# Designing a minibinder for an aminomethyltransferase folate-binding domain protein

The target is an aminomethyltransferase folate-binding domain-containing protein from Hyphomicrobiales.

Target sequence: MSHVLQHRPALGQRSPIQHPGIALEALPEGHVLHLLAAPEVDAGALQNAACRPLRPVSPGQWFLVGDEVLTPQALADLEARVKPLADLVDQGHGRVRIALSGPRARDVLAKGTAVDLGDPAFPIGHATPTLIGHIGVHLTRTDEDRFELLVLRGFAQNLWDELALMAAEYA

Starting minibinder: GIKLFKAEELLKKVKEIEQISDEEERKETARKFLELLEYLEYLADEYNDREQLKIVLKIQQYVYKKFMN

Computed backbone of the complex, before any changes:
Amino acid sequence: MSHVLQHRPALGQRSPIQHPGIALEALPEGHVLHLLAAPEVDAGALQNAACRPLRPVSPGQWFLVGDEVLTPQALADLEARVKPLADLVDQGHGRVRIALSGPRARDVLAKGTAVDLGDPAFPIGHATPTLIGHIGVHLTRTDEDRFELLVLRGFAQNLWDELALMAAEYA
Amino acid sequence: GIKLFKAEELLKKVKEIEQISDEEERKETARKFLELLEYLEYLADEYNDREQLKIVLKIQQYVYKKFMN
């Protein structure tokens, strides 16, 4: 018998939280792909090659994320399309996705991060690394009142508990 | 630039972890190794070393996939 562990979602035992004005949910682990390129590579060219929105991390680095688990063929095809411009590294087993949404989402996040989350500082589509408390996350604003957080798997439960605590005021 | 690690030494550590028969001990050893890999990731990123960063990220993903449920 194989010694390979079956994959279990890091937040599989965390139920969605719904309070007036705020919701917290674990997203499907899906795919999380790290793109690594030289700093001079044009983000527009890379986005055209990937045929997917890029989430910036730092100069020469982006994430591609989504709910679906990519087949090996789909992943290989994507890698081939971006390879002239960037290396693609699968991070789906090491990164976990959380969504925080509702009219109180910025108020909740502001308890843990110093990033200015309002317009025009953080428009829809903007993404940046930051800290929530002491936990490193990658934060994306995906809609008017919706934010997605990526976190290393080892910190996912701690981040969830921190966000849940920060949202508890609205229970 | 600055060579932060030898890839073969990281892969040797992966092989050592694979050989640990006790599941709890193997997972804890992998967890400690992931702490080193996260630090190496930070350093490779800080030094803007794309090749070392790529290697660390690939090993990190394998360790998560193989040993961390």

Every structure and binding outcome described here is a computational prediction, not a measurement.

## Helix 3 and the target's Q91–H93 loop

Binder Q61 rests against target D90, Q91 and H93 and hydrogen-bonds to H93, while binder F67 has no steady partner. What do Q61Y and F67V do together?

Result: Predicted binding is weaker, and the binder has no reliable placement. Tyrosine may be too bulky beside this loop, though F67V could contribute. Neither substitution is kept.

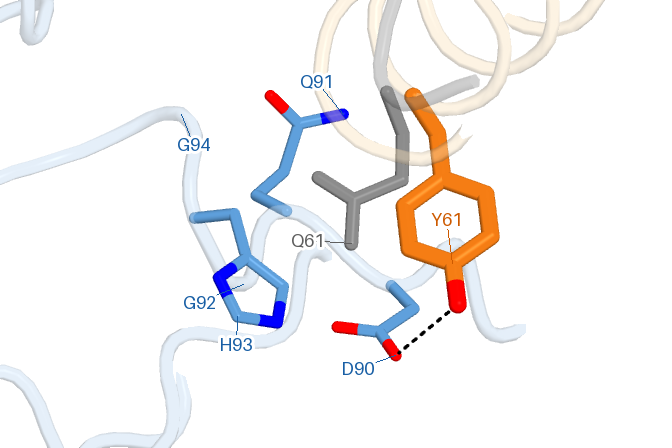
Q61Y is shown near target D90–G94, with the old side chain gray, the new one orange and target residues blue. These views use one predicted model apiece and draw its polar contacts as dashes; the text counts only contacts that most of the models share.

Binder L57 lies against target H34, L36, V89 and Q91, and binder K65 against target H93. What follows from L57H with K65T?

Result: Computed binding goes down sharply, leaving the pose uncertain. Polar histidine plausibly suits this largely nonpolar patch poorly, but its effect cannot be separated from that of K65T.

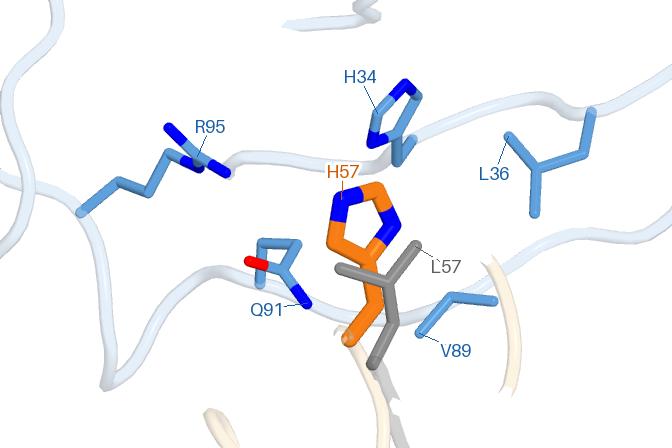
L57H appears among target H34, L36, V89 and Q91.

## Around target L36 and Q61

Binder L53, in helix 3, touches target L36 and Q61. How does L53R fare?

Result: Predicted affinity is lower. The arginine hydrogen-bonds to target Q61, and binder N69 gains backbone hydrogen bonds with target R8 and R153. These apparently do not repay the loss of leucine's nonpolar packing.

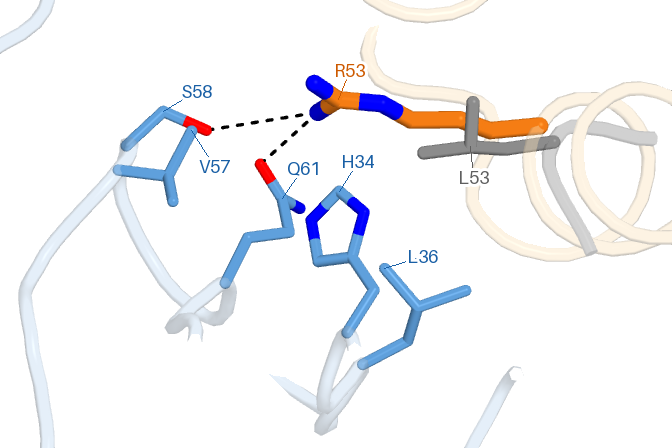
L53R is drawn with target L36, S58 and Q61.

In helix 2, binder D45 hydrogen-bonds to target Q61. Does removing its charge with D45N matter?

Result: Computed binding is about the same, and D45 stays. Asparagine bonds to the same partner, suggesting that the charge is dispensable.

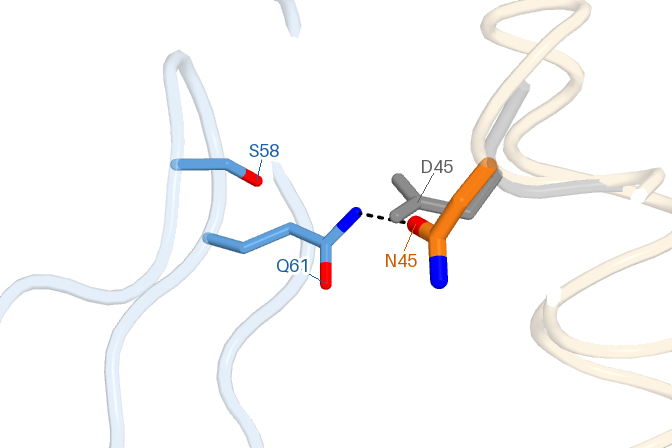
D45N sits beside target S58 and Q61.

## Along helices 2 and 3

Binder K66 only grazes target L5. What does K66V change?

Result: Predicted affinity holds level, and the substitution is not adopted. Valine also just brushes L5, probably too lightly for its hydrophobicity to count.

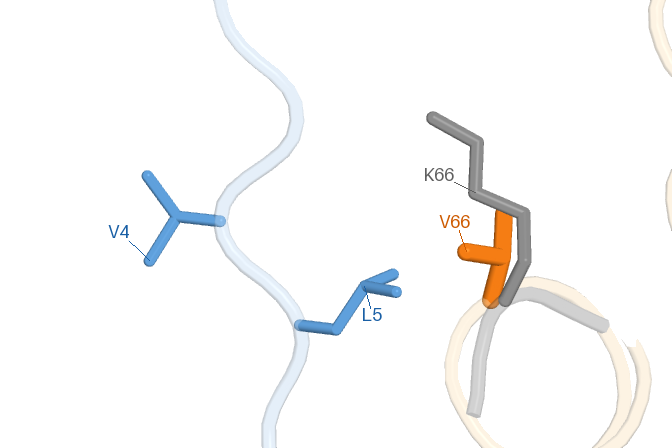
K66V is shown near target V4 and L5.

Binder E38 leans on target L152, and binder L53 on target L36 and Q61. What happens with E38V and L53I?

Result: Computed binding goes down, with no dependable pose to inspect. Both new residues branch near the backbone, which can strain helices and alter packing, but either could be responsible.

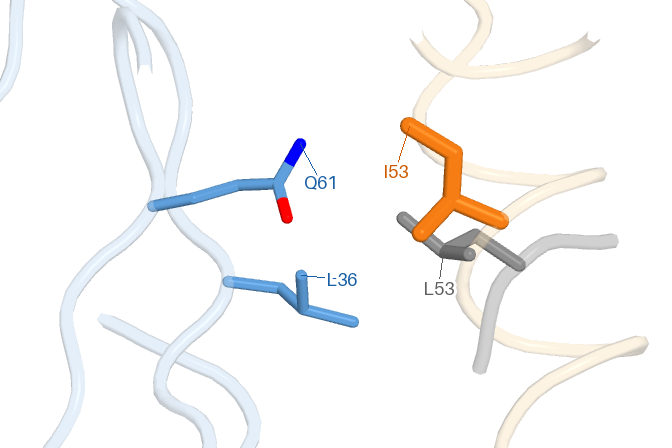
L53I appears with target L36 and Q61.

Binder N48, in a loop, makes no lasting contact, whereas binder Q61 hydrogen-bonds to target H93. What about N48E with Q61L?

Result: The pair gives weaker predicted binding and an unresolved placement. Leucine's side chain cannot form hydrogen bonds, a plausible cause, although the added charge may also matter.

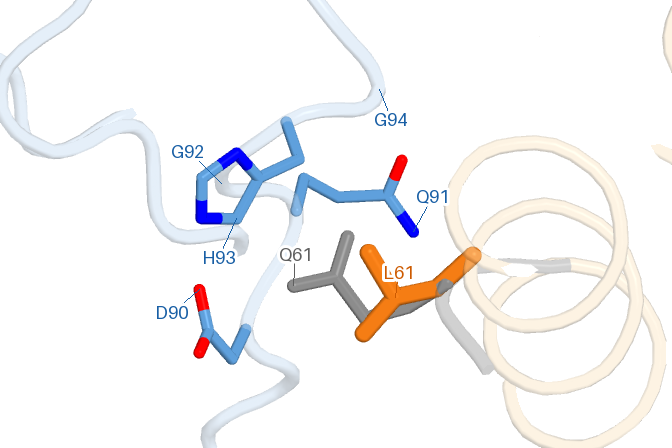
Q61L is drawn beside target D90–G94.

This step returns to binder K66 and its glancing contact with target L5. How does K66T compare?

Result: Predicted binding is essentially unchanged, and K66 stays. Threonine has no steady partner, so this position seems to contribute little.

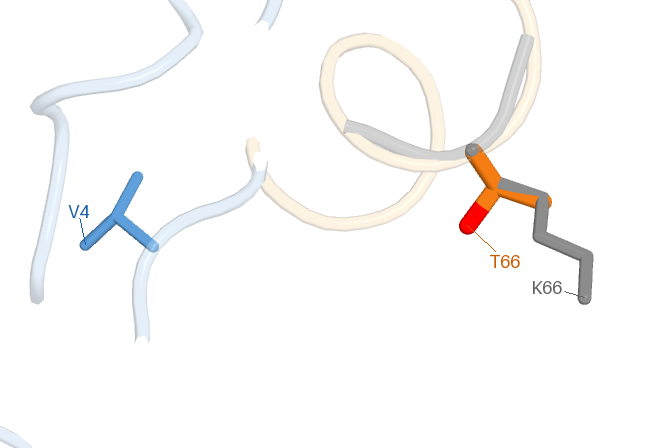
K66T is shown with target V4.

Binder K65 lies against target H93, while binder F67 lacks a consistent contact. What do K65Q and F67Y bring?

Result: Computed binding stays about level. Glutamine still meets H93 and tyrosine finds no regular partner, suggesting that position 65 does not need a charge. The starting sequence remains the best design so far.

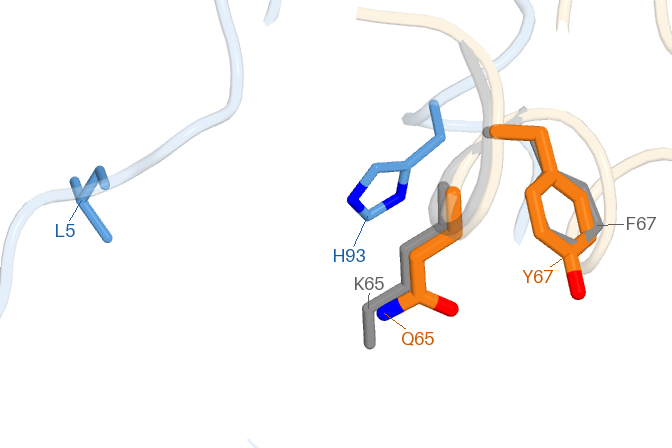
K65Q and F67Y appear with target L5 and H93.

Binder Q61 contacts target D90, Q91 and H93, hydrogen-bonding to the ring and backbone of H93. What if Q61N shortens it by one carbon?

Result: Predicted affinity is much higher, making this the best design so far. Asparagine keeps those contacts and adds a hydrogen bond to the backbone of target D90. An amide can both donate and accept hydrogen bonds, and the shorter side chain probably aligns it better with the target's backbone. Q61N is carried forward.

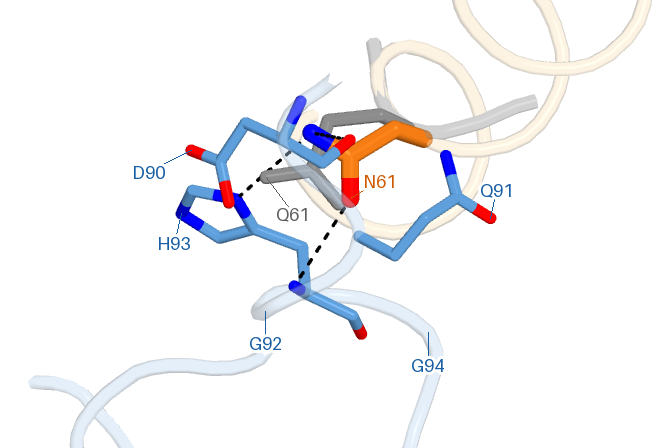
Q61N is shown against target D90–G94.

## The target's strands at L36 and L152

Binder L57 now touches target H34, L36 and Q91, with a backbone hydrogen bond to Q91. Binder N69 rests on target H7 and hydrogen-bonds to H7 and R153. What is the effect of L57V with N69D?

Result: Predicted binding is far weaker, and both are dropped. Valine touches target V89 and Q91 but loses H34, L36 and the hydrogen bond, while aspartate keeps only the bond to H7. New contacts from binder D45, L53 and K58 to target S58, Q61 and V89, respectively, do not compensate. Valine may be too short for the patch, though the losses at position 69 could matter too.

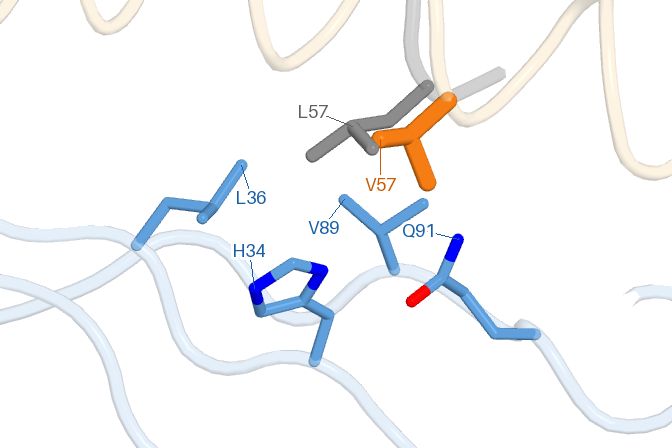
L57V is drawn among target H34, L36, V89 and Q91.

Binder E38 sits against target L152, and binder D45 hydrogen-bonds to target Q61. How do E38I and D45N perform together?

Result: Computed binding goes up, and both join Q61N in the best design so far. Each new residue keeps its predecessor's partner. Since D45N alone makes little difference in the starting design, E38I is the likelier cause, setting a hydrocarbon against a leucine in place of a charge. The earlier decline with E38V could reflect valine's smaller size or the accompanying L53I.

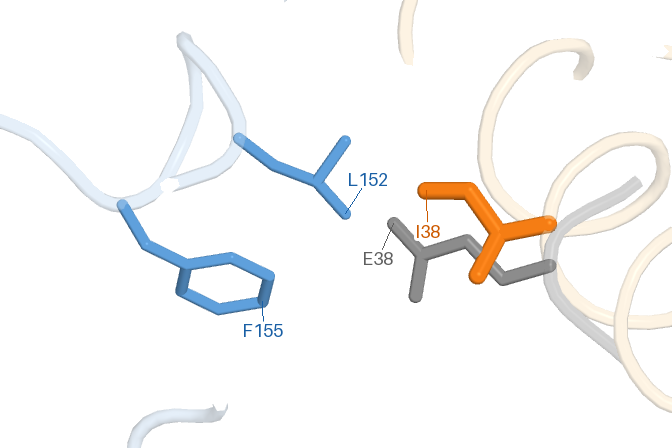
E38I appears beside target L152 and F155.

With binder I38 on target L152 and binder K65 on target H93, what comes of I38Y and K65S?

Result: Predicted affinity is much lower, so neither is retained. Tyrosine still meets L152, but serine has no steady contact. Lost packing on H93, an oversized ring at position 38, or both may be responsible.

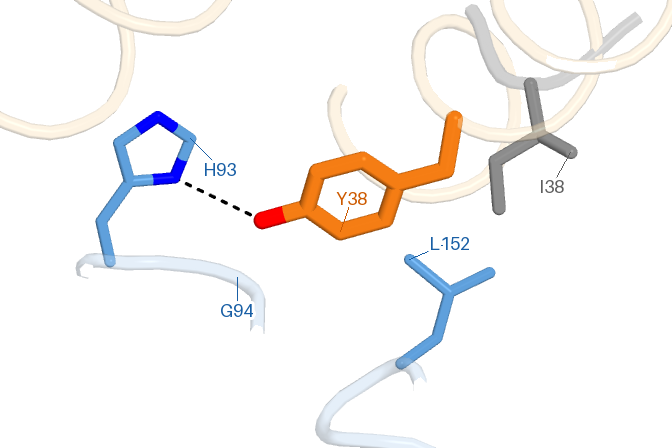
I38Y is shown with target H93, G94 and L152.

## The target's D87–G94 stretch and R153

Binder N61 now hydrogen-bonds to the backbone of target D90, G92 and H93, and binder M68 has a backbone hydrogen bond with target R153. Where do N61H and M68D lead?

Result: Computed binding goes down, and the pair is set aside. Histidine keeps the packing and bonds to H93, but loses the bonds to D90 and G92. Aspartate preserves the R153 bond, while binder N69 comes off target H7. The thinner hydrogen-bond network is a likely cause, though this step does not isolate it.

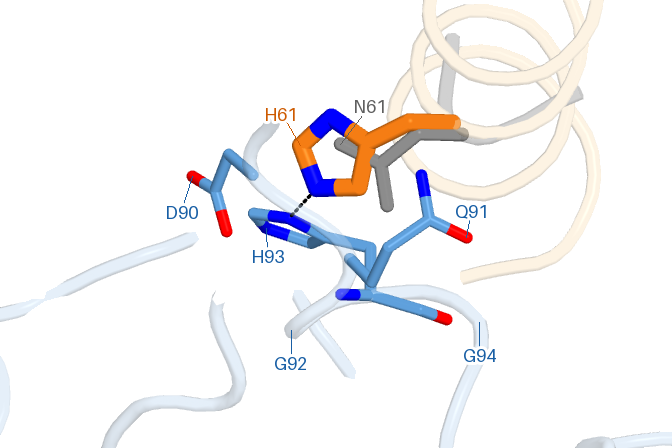
N61H is drawn beside target D90–G94.

Binder E51 sits near the similarly charged target D87, and binder L57 against target H34, L36 and Q91. What do E51N and L57H do?

Result: Predicted binding is much weaker, no trustworthy pose emerges, and neither is kept. Removing a repulsion would ordinarily help, so suspicion falls on L57H, which also accompanies a steep drop when paired with K65T.

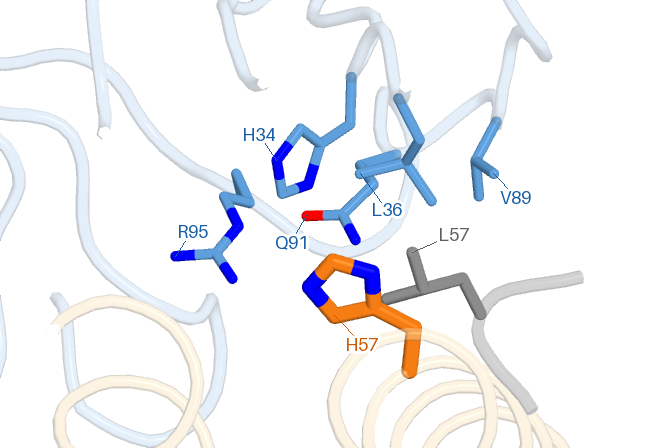
L57H appears with target H34, L36, V89 and Q91.

Binder Y64 lies across target H93, G94 and R153. How does the flexible side chain introduced by Y64M compare?

Result: Computed binding goes down steeply, so Y64 stays. Methionine touches target G94, L152 and R153 but leaves H93. Binder E41 loses its salt bridge to target R95, and binder N61 and N69 lose their packing on target D90 and H7. Binder K54 gains contact with target V89, and N61 a bond to the backbone of target G94. The flat ring probably helps seat the whole binder.

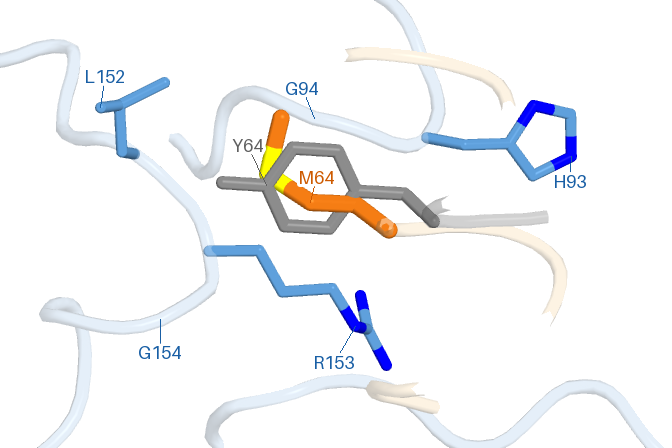
Y64M is shown among target H93, G94, L152 and R153.

## The whole interface

The best design overall carries E38I, D45N and Q61N. Its interface is confidently modelled, and its predicted affinity is much higher than the starting design's.

Final sequence: GIKLFKAEELLKKVKEIEQISDEEERKETARKFLELLIYLEYLANEYNDREQLKIVLKIQNYVYKKFMN

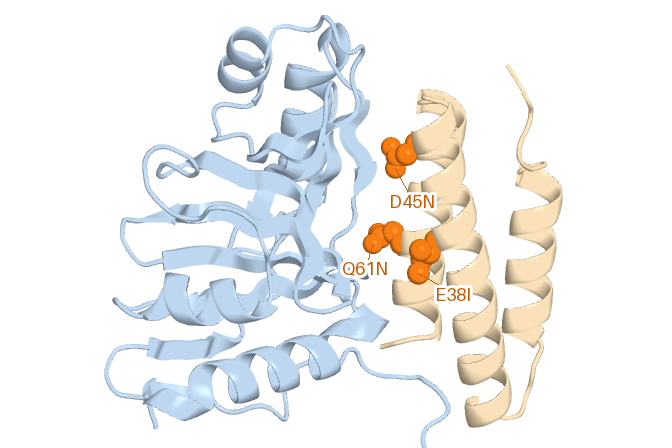
The final complex shows the target in pale blue and the binder in pale orange, with substituted side chains as orange spheres.

The predictions favor an interface centred on binder helix 3: a short amide at 61 for the backbone of target D90, G92 and H93, tyrosine at 64 across target H93 and R153, and leucines at 53 and 57 against target L36. On helix 2, they appear to favor isoleucine at 38 against target L152, and accept aspartate or asparagine at 45. Binder E41 and K54 form salt bridges with target R95 and D87, though neither is tested by substitution. Binder position 66 is tolerant, while 65 may need enough length to reach target H93.

The predictions argue against arginine at binder position 53 and methionine at 64. From paired substitutions, and so less certainly, they also disfavor histidine or valine at 57, tyrosine at 38, and rings or leucine at 61.